Mutating a minibinder against a bacterial phosphoesterase

Target, a bacterial phosphoesterase: MQKKRLVGVVSDTHGLFDPKIPILFEGVDHILHAGDLGNMQVYSQLQKLAPITAISGNVDEGNLPSRFESQTTVDLYGVRIFMIHILGHPHRLSAEMQDQIGGIQPHVLIFGHSHQPFLQKIGAILFFNPGSAGPKRFSLPRCLGLLEIEKGEAQGKIIEL

Starting binder: QPLTLRQRFAKLDQEGPGEVQAVQEDLHKRFMAEKAKAPAKTAEEATALFRRLAEEAREREGTDPDILAKSLDDMKKIIEFNF

The predicted pose of the binder on its target:
């Protein structure tokens, strides 16, 4: 029986490391941060919990080491994950973005920026914005996500903080 | 070099997070009330409405201009995502 893998999915922390993160990410095998870290302290705290892959967002400019790319593709446990901070709306992708996605053929596409949780399979791709785990903005919920991977298939969850 | 809006807002948010949240919740409440009266047909119309509300808060209540400017930037992203 293949082991279930858990991936923590978080974004738009803006320098805040919420104390619920270690609890909700307990036992995760990997962490994905979809950008707008805010500072390296958040990155370091996440790294203590599990191996981390992070990208830069628009608010990270000038505040983080240049090693954070604006997008990345990673294969985790048989699932290809494309991560980009600014996607736009999954139902209204630009022609350029559609071409890029077609070239990558991800199973999961993780994004951030809007602070609005989104979790929906469109075609063959699971689109996943975990929302923001940072300070509360307007009436938007503070959220993070989990991605369960088993037998090369991925299921997402959004969890309110 | 002078601080950017992002940097100035980050300080305000760290030092007074309840104050920032209260301003943003009040602006959002006013925004939703105005949209209920006259729904915006485009993202540009909704953004202009929010900008007007932010300007009114600055002029009538003296709300911190950095909170208002950052709130407008952030609300624009929300509006564009939802249209």
């Amino acid at each position: 029986m293949q082991k279930k893998r858990l991936v923590g999915v978080v974004s738009d922390t803006h320098g805040l490391f919420d104390p619920k993160i270690p609890i909700l990410f307990e036992g995760v095998d990997h962490i994905l941060h979809a950008g707008d870290l805010g500072n390296m302290q958040v990155y370091s705290q996440l790294q203590k919990l599990a191996p981390i892959t992070a990208i830069s967002g628009n608010v990270d400019e000038g505040n983080l080491p240049s090693r954070f790319e604006s997008q990345t593709t990673v294969d985790l446990y048989g699932v290809r994950i494309f991560m980009i901070h600014i996607l736009g709306h999954p139902h209204r992708l630009s022609a350029e973005m559609q071409d890029q996605i077609g070239g990558i053929q991800p199973h999961v596409l993780i994004f951030g920026h809007s602070h609005q949780p989104f979790l929906q399979k469109i075609g063959a791709i699971l689109f996943f914005n975990p929302g923001s785990a940072g300070p509360k903005r307007f009436s938007l919920p503070r959220c993070l996500g989990l991605l369960e991977i088993e037998k090369g298939e991925a299921q997402g969850k959004i969890i309110e903080l | 070099q002078p601080l950017t809006l992002r940097q100035r807002f980050a300080k305000l948010d760290q030092e007074g997070p309840g104050e920032v949240q209260a301003v943003q919740e009040d602006l959002h409440k006013r925004f939703m009330a105005e949209k209920a009266k006259a729904p915006a047909k485009t993202a540009e119309e909704a953004t202009a409405l929010f900008r007007r509300l932010a300007e009114e808060a600055r002029e009538r209540e003296g709300t911190d201009p950095d909170i208002l400017a950052k709130s407008l930037d952030d609300m624009k992203k929300i509006i564009e995502f939802n249209f």

All structures here are computed, and every outcome comes from comparing predicted interfaces rather than from measurement.

Trial 1. Problem: Does F81L make the binder bind better? Solution: No, it is predicted to bind worse. Binder Phe81, in helix 3, rests against target His89, Ser114 and Gln116, and its backbone hydrogen-bonds to target Arg92. With leucine, the binder has no reliable placement, which suggests that a smaller, branched side chain cannot replace the flat ring.

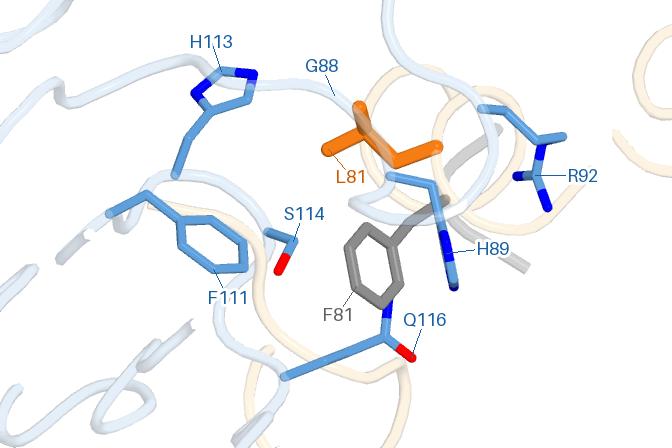
F81L laid onto the earlier pose, with the old side chain gray, the new one orange and target residues, including His89, Ser114 and Gln116, blue. Only one of the repeated predictions is pictured each time, with dashes for its possible hydrogen bonds; the description keeps to bonds found in a majority of the models.

Trial 2. Problem: Identify the impact of E80K on binding strength. Solution: Predicted strength decreases. Binder Glu80 hydrogen-bonds through its backbone to target Arg92, while the variant's position is uncertain. Lysine keeps that backbone but reverses the charge, which may be unfavorable near arginine.

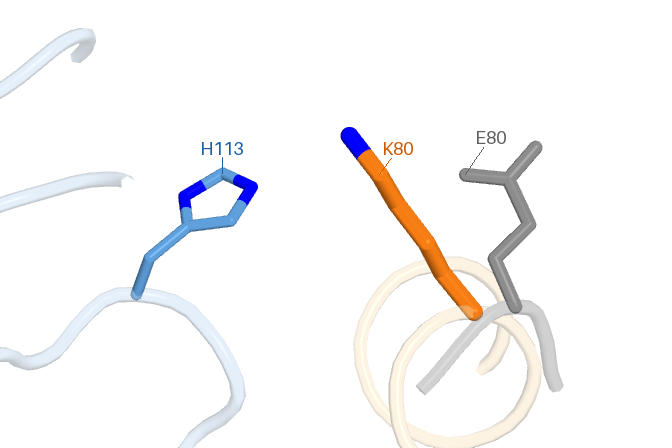
E80K laid onto the earlier pose, with target His113.

Trial 3. Problem: Predict which way D74N+E80R+N82Q shifts affinity. Solution: Downward; modelled affinity drops. Binder Asp74, Glu80 and Asn82 contact target Phe138, Arg92 and Gln116, respectively, and the variant cannot be placed with confidence. A positive charge at position 80 is again a suspect, though any of the three mutations could be responsible.

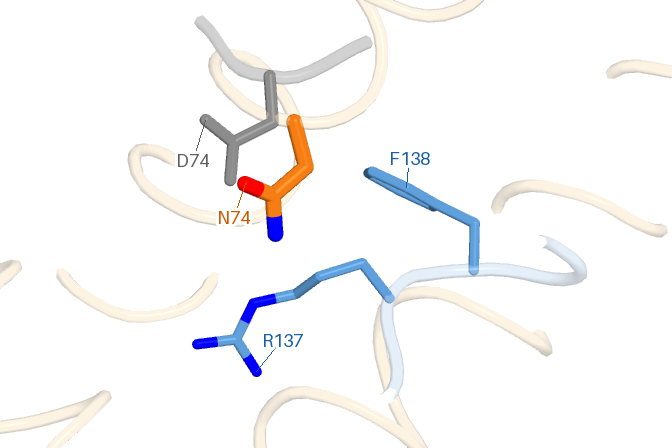
D74N laid onto the earlier pose, with target Arg137 and Phe138.

Trial 4. Problem: Does the F81Y variant bind less or more avidly than the incumbent, the best design so far? Solution: Far more avidly, by prediction, and it replaces the starting design as incumbent. Binder Tyr81 keeps phenylalanine's contacts and also reaches target Gly88. An aromatic ring tipped with a hydroxyl plausibly suits this partly polar patch.

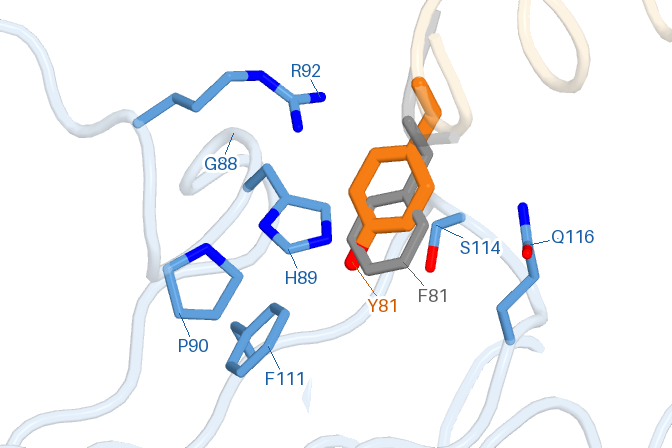
F81Y among target Gly88, His89, Arg92, Ser114 and Gln116.

Trial 5. Problem: Does R6Q+Q21D+Y81K improve binding? Solution: No, predicted binding is far worse. Binder Arg6 grazes target Asn58 and Val59, Gln21 lies against target Lys136, and Tyr81 occupies the patch around target His89. No dependable arrangement emerges for the variant. Losing the ring is a plausible cause, but this trial does not isolate it.

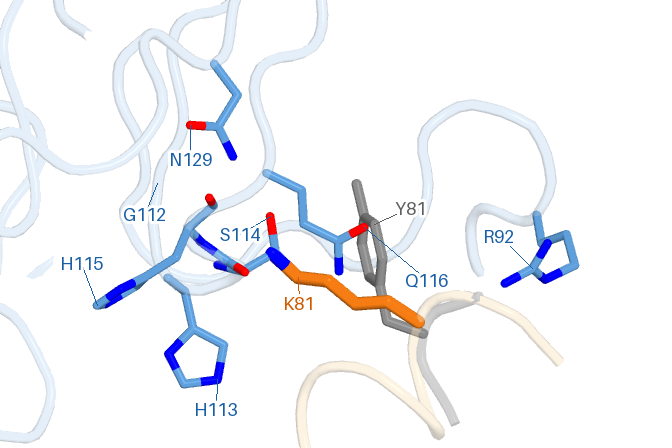
Y81K laid onto the earlier pose, with target Arg92, Ser114 and Gln116.

Trial 6. Problem: What does Y81Q do to binding strength? Solution: Computed strength falls sharply. Tyrosine's packing against target Gly88, His89, Ser114 and Gln116 gives way to an uncertain placement. Glutamine can form hydrogen bonds but lacks a ring, so polarity alone appears insufficient here.

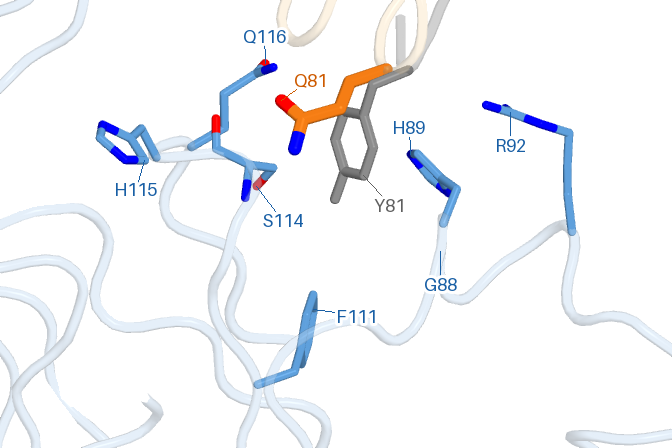
Y81Q laid onto the earlier pose, with target Gly88, His89, Ser114 and Gln116.

Trial 7. Problem: In which direction does E25W+F50Y+N82S move affinity? Solution: Steeply downward, in the prediction. Binder Glu25 brushes target Phe138, binder Phe50 packs against that same ring, and Asn82 hydrogen-bonds to target Gln116. The variant finds no convincing fit. Larger side chains may crowd the target ring, or serine may be too short for the bond.

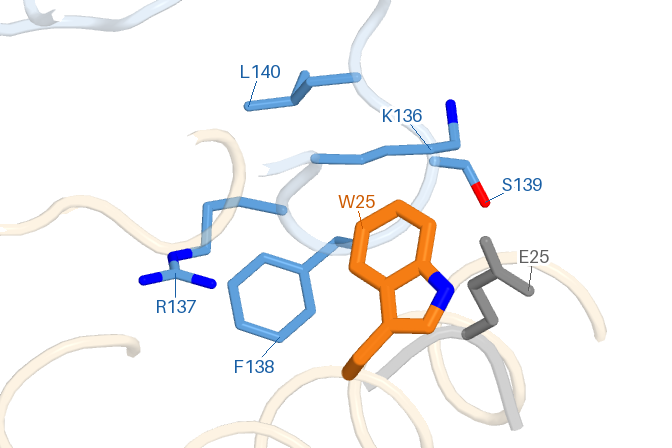
E25W laid onto the earlier pose, with target Lys136 through Leu140.

Trial 8. Problem: Is the P17V variant a less or more avid binder than the incumbent? Solution: About equally avid, as modelled, so the incumbent stays. Binder Pro17 has no consistent target contact, whereas Val17 meets target Pro135. This small hydrophobic contact seems to add little.

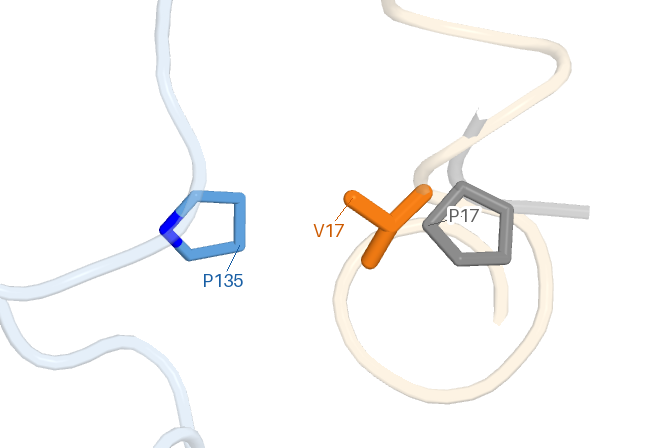
P17V with target Pro135.

Trial 9. Problem: Does K77Q help the binder hold the target? Solution: Yes, predicted binding goes up, and K77Q joins F81Y in the incumbent. Binder Lys77 has no steady partner in the preceding design, while Gln77 lies against target His113. Elsewhere, binder Asp13 trades its salt bridge with target Arg137 for a hydrogen bond to target His14, and binder Gln14 bonds to the backbone of target Gly38. Removing a positive charge near target Arg137 may help.

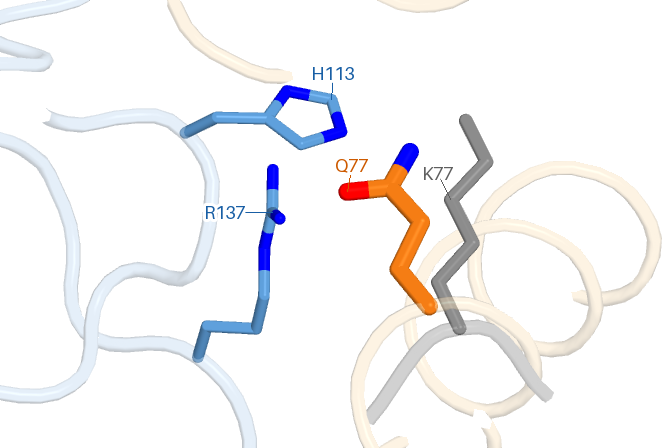
K77Q with target His113 and Arg137.

Trial 10. Problem: Identify the effect of R6H+H28M+Y81W on binding strength. Solution: Predicted strength decreases greatly. Binder position 6 shifts from target Asn58 to Val59, position 28 stays on target Phe138, and Trp81 adds target Pro90, Phe111 and Phe118 to its neighbors. Binder Gln7 gains a hydrogen bond to target Asn63, but binder Asp13 and Gln14 lose theirs. Those losses may outweigh the added contacts, though no single mutation can be blamed.

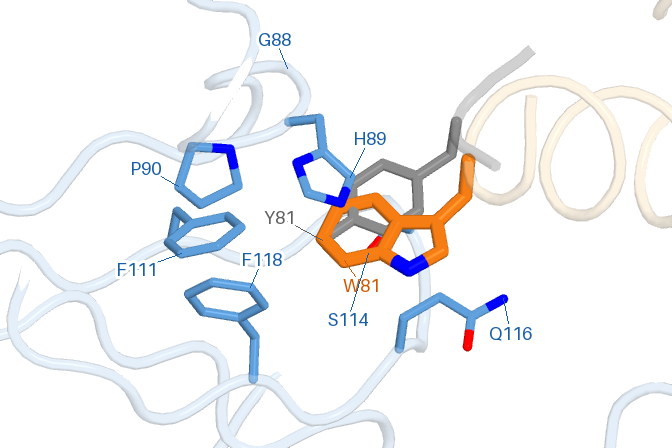
Y81W among target His89, Pro90, Phe111, Ser114, Gln116 and Phe118.

Trial 11. Problem: Predict how A10Y shifts affinity. Solution: Downward; expected affinity drops a long way. Binder Ala10 makes no lasting contact. Tyr10 settles against target His14, while binder Asp13 loses its packing and hydrogen bond there and binder Gln14 leaves target Gly15. In this setting the ring seems to displace a useful polar interaction.

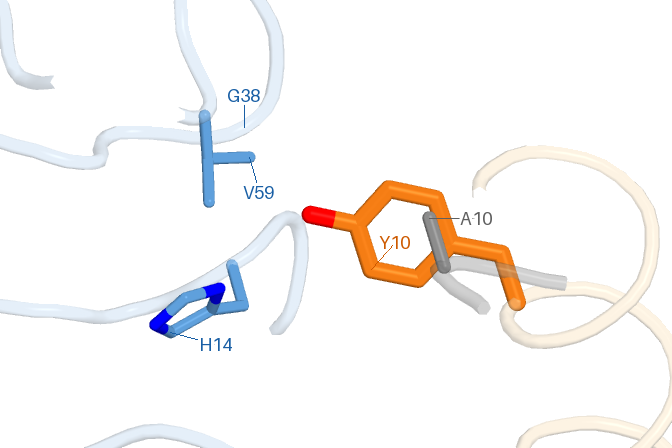
A10Y with target His14, Gly38 and Val59, the old binder laid onto the new pose.

Trial 12. Problem: Would D13L+Q21K+Q24A bind less or more avidly than the incumbent? Solution: Far less avidly, by prediction. Binder Asp13 hydrogen-bonds to target His14, Gln21 rests on target Lys136, and Gln24 bonds to the backbone of target Phe138. The variant lacks a reliable placement, perhaps because it removes hydrogen-bonding side chains and brings two lysines together.

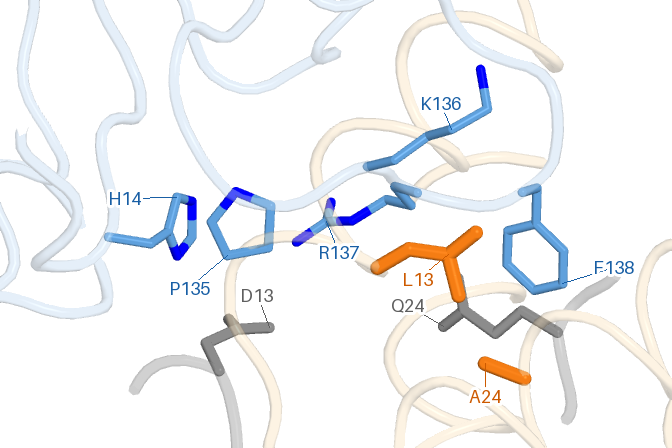
Q24A and D13L laid onto the earlier pose, with target His14 and Pro135 through Phe138.

Trial 13. Problem: Does A10Y+P17V+D26S make binding better? Solution: Yes, modelled binding improves, and all three mutations enter the incumbent. Unlike alanine, binder Tyr10 now packs against target Gly38 and hydrogen-bonds to target Asn39, while binder Asp13 keeps target His14. Binder Gln14 switches its bond from the backbone of target Gly38 to that of His14. Binder Val17 touches target Pro135, as proline does by this stage, and position 26 makes no steady contact before or after. Since A10Y alone fares badly, one or both companions probably let the ring sit differently.

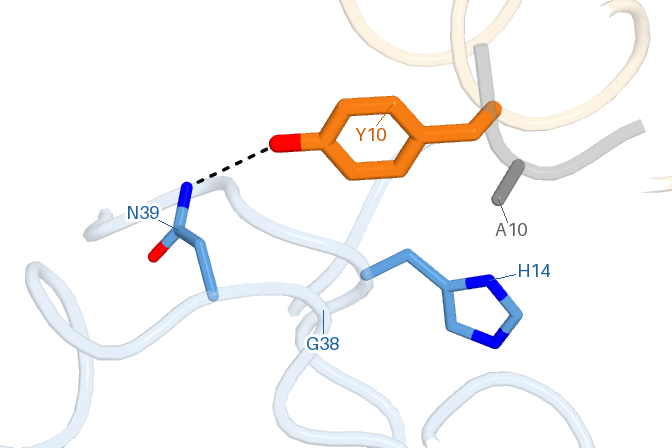
A10Y with target His14, Gly38 and Asn39.

Trial 14. Problem: How does Y10M affect binding strength? Solution: Predicted strength is essentially unaffected, and Tyr10 stays. Binder Met10 only skims target Gly38, Val59 and Asn63, and the hydrogen bonds from binder Tyr10 and Gln14 disappear. Those bonds therefore seem dispensable, and the contacts leave the previous gain unexplained.

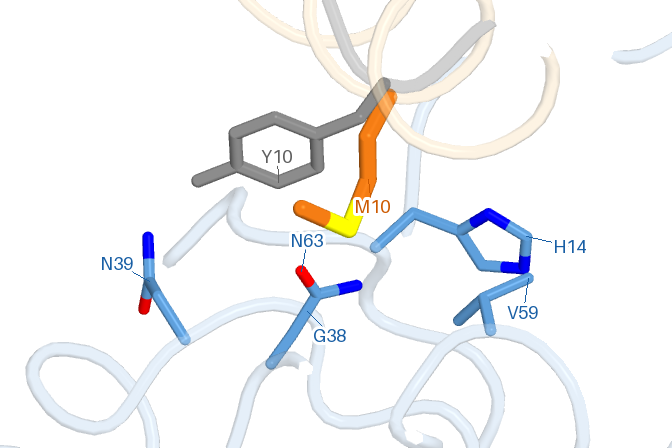
Y10M with target His14, Gly38, Asn39, Val59 and Asn63.

Trial 15. Problem: Which way does D73F shift affinity? Solution: Neither way; predicted affinity is about unchanged, and the incumbent stays. Neither side chain at binder position 73 steadily engages the target. Binder Asp13 loses its hydrogen bond to target His14, so that bond alone does not appear decisive.

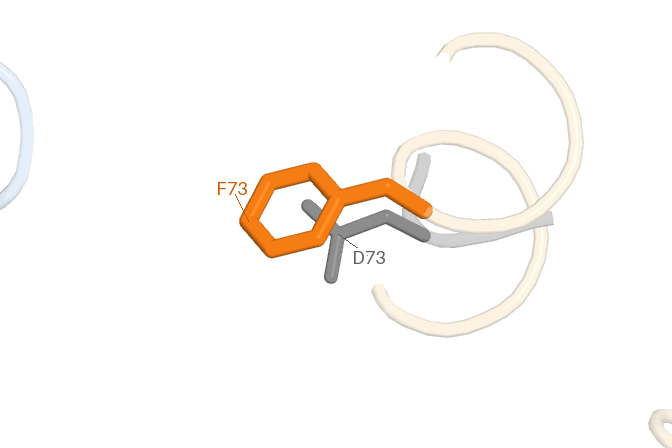
D73F, with no target residue close enough to draw.

The best design comes from trial 13. It carries A10Y+P17V+D26S+K77Q+F81Y, has a confidently modelled interface and is predicted to bind far better than the start.

Final binder: QPLTLRQRFYKLDQEGVGEVQAVQESLHKRFMAEKAKAPAKTAEEATALFRRLAEEAREREGTDPDILAKSLDDMKQIIEYNF

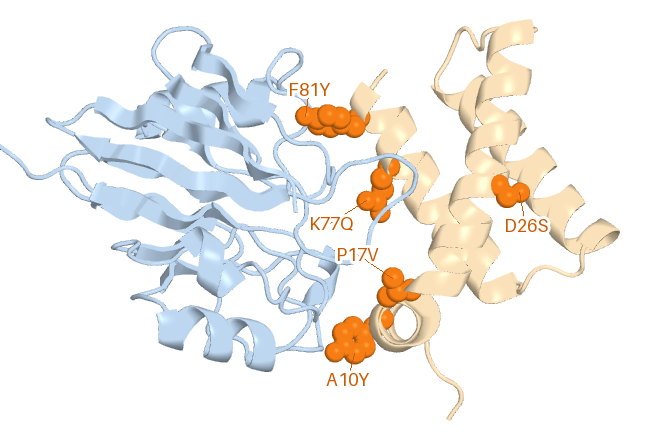
The final complex, with the target pale blue, the binder pale orange and side chains that differ from the start as orange spheres.

Above all, the predictions favor tyrosine at binder position 81, against target Gly88, His89, Ser114 and Gln116. They also favor neutral glutamine over lysine at 77, where it ends up hydrogen-bonded to target Arg137, beside a salt bridge from binder Asp74. Target Phe138 is surrounded by binder Gln24, His28, Phe50, Asp74, Met75 and Ile78. This partly hydrophobic cradle seems worth keeping, as do polar binder Asp13, Gln21 and Asn82, although none is tested singly. Binder position 10 accepts tyrosine or methionine when Val17 and Ser26 are present.

The predictions disfavor leucine or glutamine at 81, a positive charge at 80, and tyrosine at 10 on its own. Lysine and tryptophan at 81 also fare poorly, but are tried only alongside other mutations.